How does a small helical protein grip a surface made largely of β-strands? This site on Proteinase IV from Saccharibacter mixes greasy side chains with polar backbone groups, next to a loop bearing proline and phenylalanine. A binder must cover the former without leaving the latter short of hydrogen bonds.

Target: MKICFALIALLLPLLSYAQERSDLTVRPQALFTLTLPAQFSTGASWMVKTLPQTAVLVGMERQPGRDCHGAVGCPEQEVLYLKAVKRGTGKLMLVYGRPFEALPKEVTVKTITVR

Starting minibinder: DEKVERTFEFLYELFRRQFPGMREETARILASGAVQLIRKGADFSVFEQVMRRNFGAEEREKLEELFPELKPEWDRMRRELQ

In silico complex, binder last:
Amino acid sequence: MKICFALIALLLPLLSYAQERSDLTVRPQALFTLTLPAQFSTGASWMVKTLPQTAVLVGMERQPGRDCHGAVGCPEQEVLYLKAVKRGTGKLMLVYGRPFEALPKEVTVKTITVR
Amino acid sequence: DEKVERTFEFLYELFRRQFPGMREETARILASGAVQLIRKGADFSVFEQVMRRNFGAEEREKLEELFPELKPEWDRMRRELQ
């Protein structure tokens, strides 16, 4: 038996662990939100890379961070407005960065389940 | 799907042409997001909201000039990608 097959077999169980959690569970046709931390003064913004099959994006809004109470310079947040449209589990993938500069390689993944 | 690929290429080339300083990776992310909005039947107003959030003041003026020309193309692509 070739050594390459043994190494591949050892890696497969680790990939399974990444798929077990759901960040958000909602009912079909529900209108719901997802809130992401942001600091818009840096020029960075959230960009949607991938929408899940389970939901559609219906809006995005910049808001003051919670507990801000009107303070100037308070950290901010981005609120995504979504609608659940299909039962199942899907991944929302986002990138936070500046559109005209090199983007971070990190991708933010939110798992959305519609039961 | 050939229609999805053509729509992606159209949007990708549009972003690259209209915003010459935009990096290739960013244009791909924005085009992919737009295609998915179209496939799910999103009204053009949703795309306007998303794009206004992604650009600073100087780029936003150019973006607002693009919207009237893009809307009929968006509506056509939405019909094609049902």
């Amino acid at each position: 038996m070739k050594i390459c097959f043994a190494l591949i077999a050892l890696l497969l169980p680790l990939l399974s662990y990444a798929q077990e959690r759901s960040d958000l569970t909602v009912r079909p046709q529900a209108l719901f939100t997802l809130t992401l931390p942001a600091q818009f003064s840096t020029g960075a913004s959230w960009m949607v890379k991938t929408l899940p099959q389970t939901a559609v994006l219906v809006g995005m809004e910049r808001q003051p961070g919670r507990d801000c109470h009107g303070a100037v310079g308070c950290p901010e947040q981005e609120v995504l407005y979504l609608k659940a449209v299909k039962r199942g589990t899907g991944k929302l993938m986002l990138v936070y960065g500046r559109p005209f500069e090199a983007l971070p390689k990190e991708v933010t993944v939110k798992t959305i389940t519609v039961r | 799907d050939e229609k999805v690929e053509r729509t992606f290429e159209f949007l990708y080339e549009l972003f690259r042409r209209q915003f010459p300083g935009m990096r290739e990776e960013t244009a791909r992310i924005l085009a992919s997001g737009a295609v998915q909005l179209i496939r799910k039947g999103a009204d053009f107003s949703v795309f306007e909201q998303v794009m206004r959030r992604n650009f600073g003041a100087e780029e936003r003026e150019k973006l607002e000039e693009l919207f009237p020309e893009l809307k009929p193309e968006w509506d056509r692509m939405r019909r094609e990608l049902q």

All structures and outcomes here are computational predictions, not measured results. Every replacement is in the binder, and each mutant is compared with the working design, the best so far.

## Arg23Ser

Can serine stand in for Arg23, a loop residue lying against the target's Phe100, Glu101 and Ala102? The mutant is disfavored by the calculation. No reliable pose emerges, so we can only infer that length or positive charge matters here.

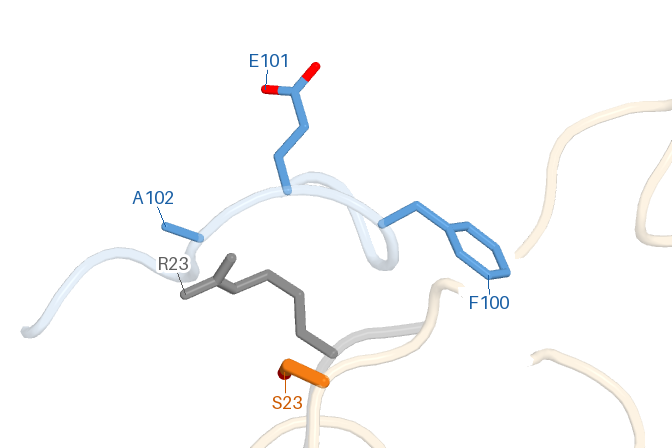
Arg23Ser near target Phe100, Glu101 and Ala102, with the old side chain gray, the new orange and the target blue. These views use one predicted model apiece and draw its polar contacts as dashes; the description keeps to bonds found in a majority of the models.

## Lys40Gln

Lys40, in helix 2, touches target Val56 and hydrogen-bonds to the backbone of Pro52 and Gln53. What would Lys40Gln do? Predicted affinity increases greatly, and this becomes the working design. Glutamine meets target Leu51 and Val56 and bonds to the backbone of Pro52, Ala55 and Leu57. Its amide both donates and accepts hydrogen bonds, which probably suits this backbone better than lysine's donor-only tip.

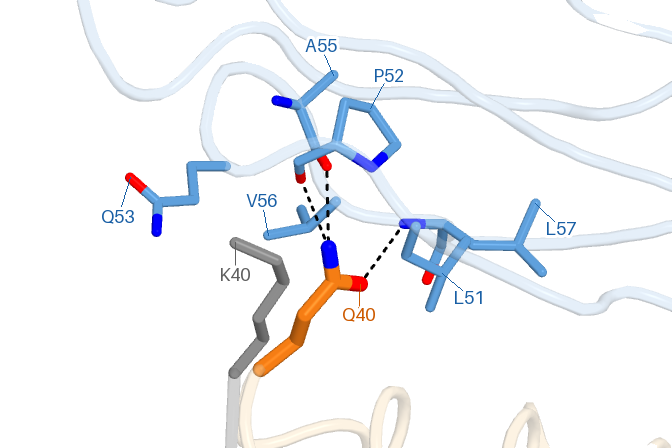
Lys40Gln with target Leu51, Pro52, Gln53 and Ala55 to Leu57.

## Asn54Val

Asn54, in helix 3, now only grazes target Ser45, Trp46, Met47 and Pro99. How does Asn54Val fare? The modelled interface improves, and valine is kept. It nestles against Met47 and Pro99 while its backbone bonds to Ser45. A nonpolar group likely fits these greasy neighbors better than an idle amide.

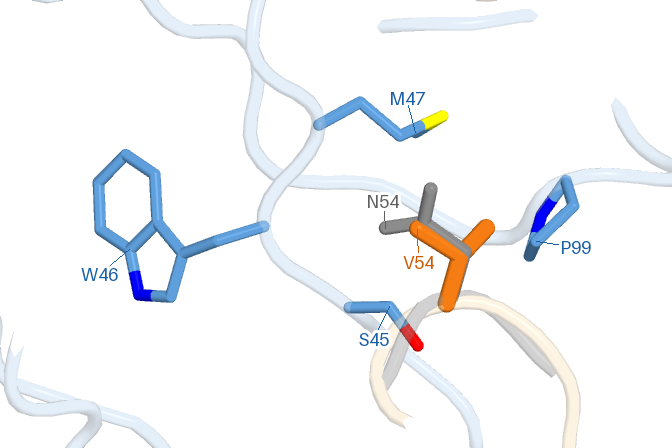
Asn54Val with target Ser45, Trp46, Met47 and Pro99.

## Gly33Asp + Gln49Glu

Gly33, in helix 2, skims target Val48 and Lys49; the binder's Gln49, in helix 3, touches target Gly59 and bonds to Met60's backbone. What follows from Gly33Asp + Gln49Glu? A large predicted loss, without a trustworthy pose. Burying a carboxylate or losing glutamine's hydrogen-bond donor could be costly, but we cannot separate the replacements.

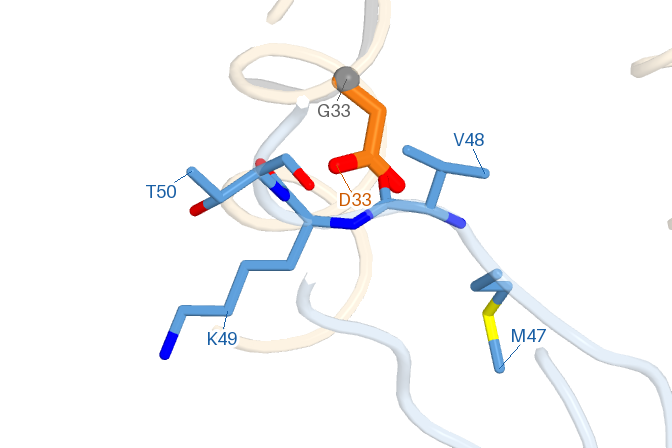
Gly33Asp, laid onto the earlier design's pose, with target Met47 to Thr50.

## Phe19His + Ile29Leu

What about Phe19His + Ile29Leu, where loop residue Phe19 touches target Phe100, and Ile29 in helix 2 touches Lys49 and Val95? The ranking hardly moves, so neither is kept. Histidine and leucine preserve those contacts, and leucine adds target Met47. Similar shapes seem to do similar work.

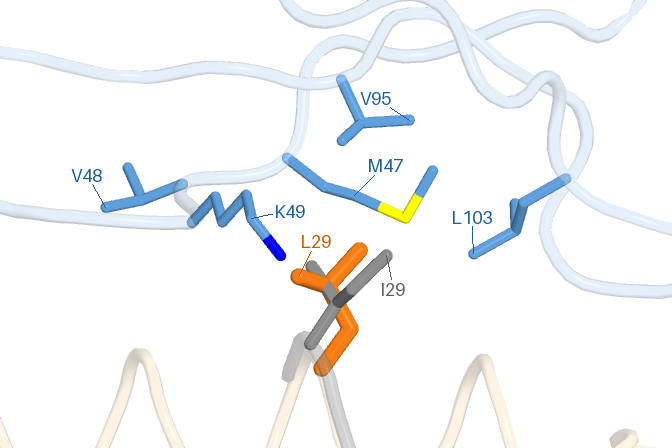
Ile29Leu with target Met47 to Lys49, Val95 and Leu103.

## Met22Phe + Leu37Ile

Loop residue Met22 rests on target Phe100, and Leu37 in helix 2 on Leu51 and Leu57. Where does Met22Phe + Leu37Ile rank? Lower. Both retain their partners and Phe22 adds target Pro99, but the binder's Phe19 loses Phe100. Crowding by the new ring or isoleucine's different branching might be responsible.

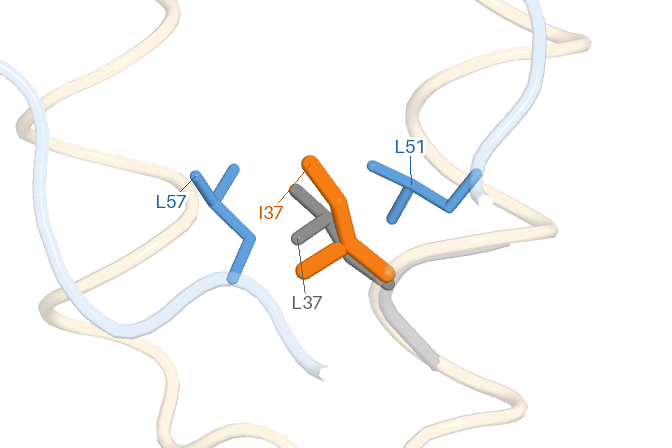
Leu37Ile with target Leu51 and Leu57.

## Thr26Phe

Thr26, in helix 2, touches target Pro99 and bonds to its backbone. How is Thr26Phe received? The modelled interface deteriorates sharply. The ring reaches target Met47, Arg98 and Pro99, but the hydrogen bond disappears, and the binder's Val54 and Gln40 lose contacts. Its bulk probably nudges the helices out of place.

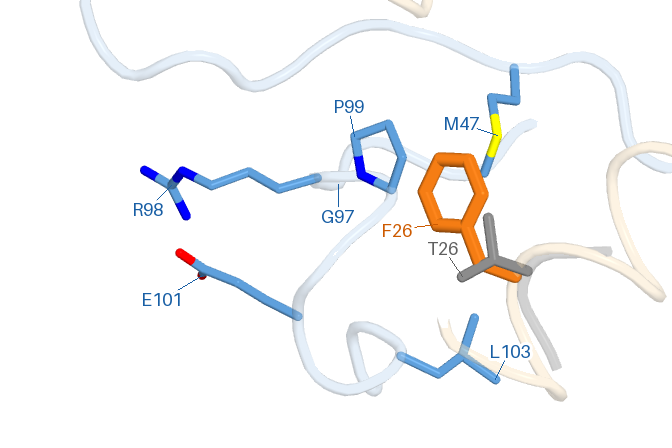
Thr26Phe with target Met47, Gly97 to Pro99, Glu101 and Leu103.

## Gln40Tyr

Gln40 bonds to the target backbone at Pro52, Ala55 and Leu57. What does Gln40Tyr bring? Predicted affinity decreases steeply. Tyrosine leans on target Leu51, Pro52 and Gln53 but makes none of those bonds, suggesting that surface contact cannot substitute for a well-placed amide.

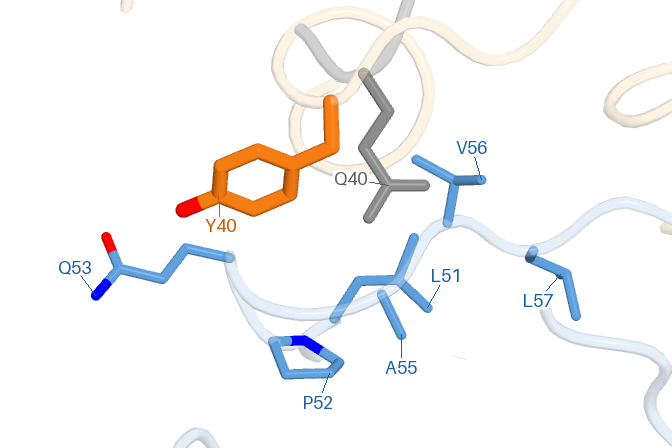
Gln40Tyr with target Leu51 to Gln53 and Ala55 to Leu57.

## Phe19Ile + Glu25Asp

Phe19 touches target Phe100, while Glu25, in helix 2, touches Leu103 and bonds to its backbone. Does Phe19Ile + Glu25Asp shift the balance? Not appreciably, and the working design stands. Both keep their contacts, so an aliphatic group and a shorter acid apparently suffice.

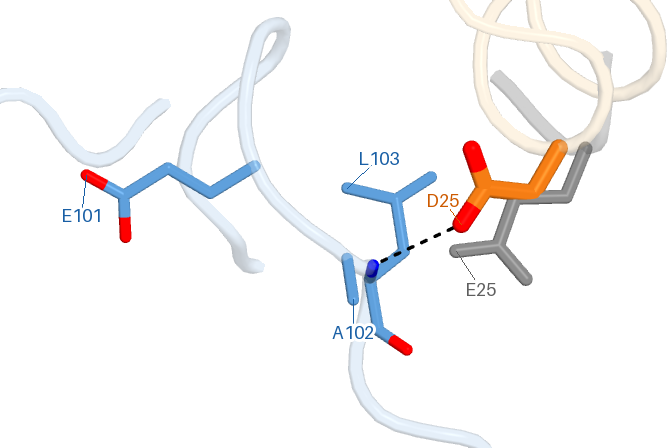
Glu25Asp with target Glu101, Ala102 and Leu103.

## Gly33Leu + Arg53Ser

Gly33 offers target Val48 and Lys49 very little. Arg53, in helix 3, touches target Met60 and forms a salt bridge with Glu78, close to the positive Arg62. What comes of Gly33Leu + Arg53Ser? A predicted gain, and both are carried forward. Leucine covers target Val48 and Leu51; serine bonds to Glu78 and, through its backbone, to Arg62. Added packing, relief of charge repulsion or both could explain it.

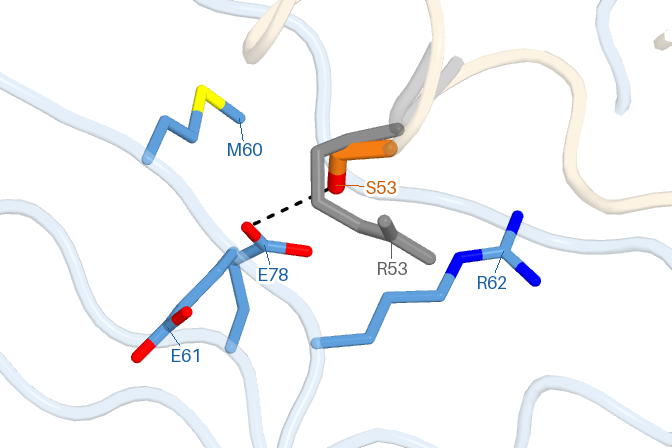
Arg53Ser with target Met60, Glu61, Arg62 and Glu78.

## Gly21Pro + Thr26Ala

Loop residue Gly21 brushes target Phe100, and Thr26 bonds to Pro99's backbone. What is the effect of Gly21Pro + Thr26Ala? The calculation shows no real preference, and the pair is set aside. Proline meets Phe100; alanine touches Pro99 without the bond, while the binder's Arg23 gains a backbone bond there. Small size may matter more than the hydroxyl at position 26, though compensation is possible.

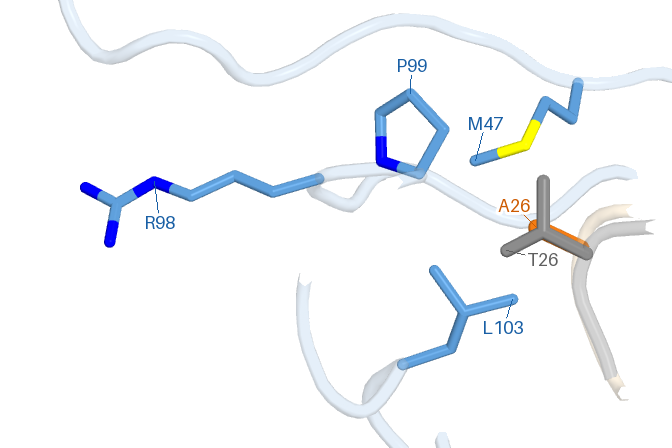
Thr26Ala with target Met47, Arg98, Pro99 and Leu103.

## Phe19Trp

Does Phe19Trp, enlarging the ring against target Phe100, make a difference? Predicted affinity is essentially unchanged, so phenylalanine stays. Tryptophan finds only the same partner, suggesting that extra area goes unused.

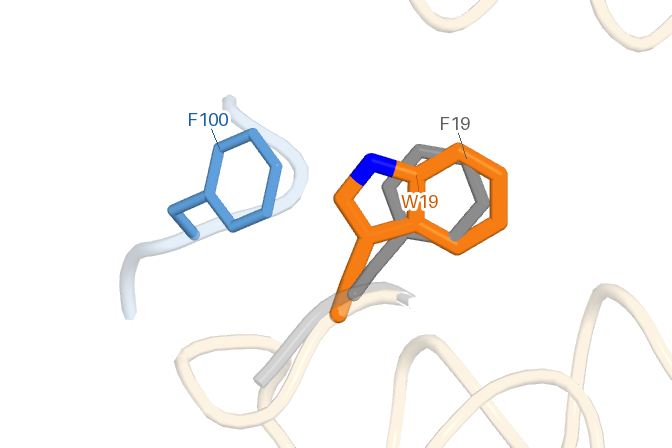
Phe19Trp with target Phe100.

## Ser32Gln

Ser32, in helix 2, scarcely reaches target Lys49. What happens with Ser32Gln? It ranks about level and is not adopted. Glutamine makes equally little contact, probably because this position lies at the interface's margin.

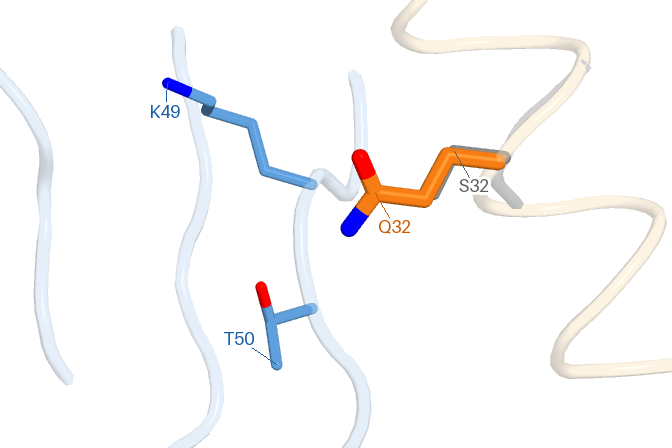
Ser32Gln with target Lys49 and Thr50.

## Arg23Lys

Can Arg23Lys take over arginine's place along target Phe100, Glu101 and Ala102? The modelled interface holds steady, and arginine remains. Lysine loses Ala102 but keeps the others. Unlike serine, it is long and positive, which seems to be enough.

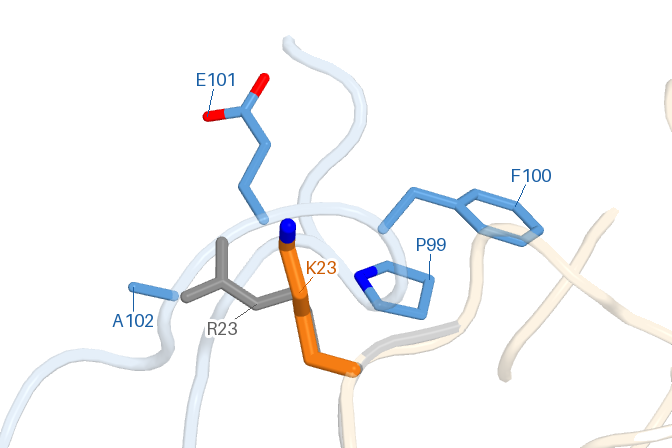
Arg23Lys with target Pro99 to Ala102.

## Phe55Met

Phe55, in helix 3, sits against target Pro99 and Phe100. How does Phe55Met compare? There is no clear predicted gain or loss, so it is not retained. Methionine reaches the same partners, implying that nonpolar bulk serves without a ring.

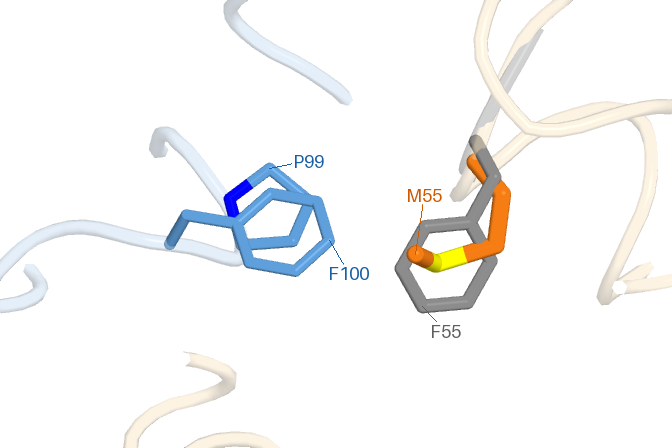
Phe55Met with target Pro99 and Phe100.

## Leu33Glu

Leu33 covers target Val48 and Leu51. What does the calculation make of Leu33Glu? The two rank about equally, and leucine stays. Glutamate gives up Leu51 but still touches Val48 and bonds to its backbone, perhaps an even trade. Negative charge at position 33 therefore seems an insufficient explanation for the Gly33Asp + Gln49Glu result.

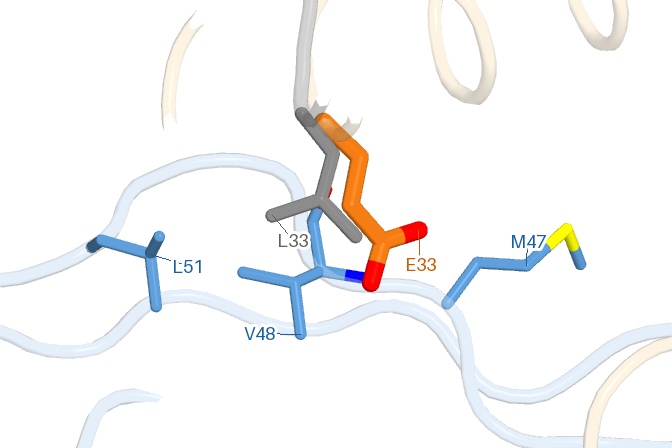
Leu33Glu with target Met47, Val48 and Leu51.

## What this target wants

The best design carries Gly33Leu + Lys40Gln + Arg53Ser + Asn54Val. It ranks far higher than the start, with a confidently predicted interface.

Final sequence: DEKVERTFEFLYELFRRQFPGMREETARILASLAVQLIRQGADFSVFEQVMRSVFGAEEREKLEELFPELKPEWDRMRRELQ

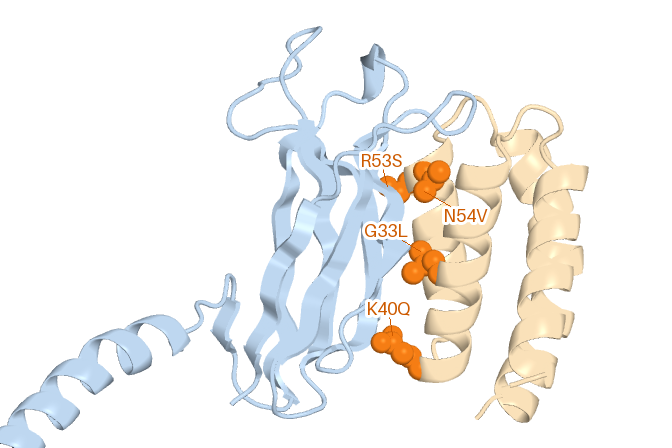
The whole final complex, with the target pale blue, the binder pale orange and side chains that differ from the start as orange spheres.

The predictions favor glutamine at binder position 40 to pair with the target's backbone, valine at 54 against Met47 and Pro99, a small residue at 26 and a long, positive one at 23. They also favor Leu33 and Ser53 together, although glutamate does about as well at 33. The binder's Leu37, Val46 and Val50 supply nonpolar cover for the strands, while positions 19 and 55 accept varied side chains against target Phe100.

The calculation argues against aromatic rings at 26 or 40 and serine at 23. It also disfavors Asp33 with Glu49, and Phe22 with Ile37, though only as pairs.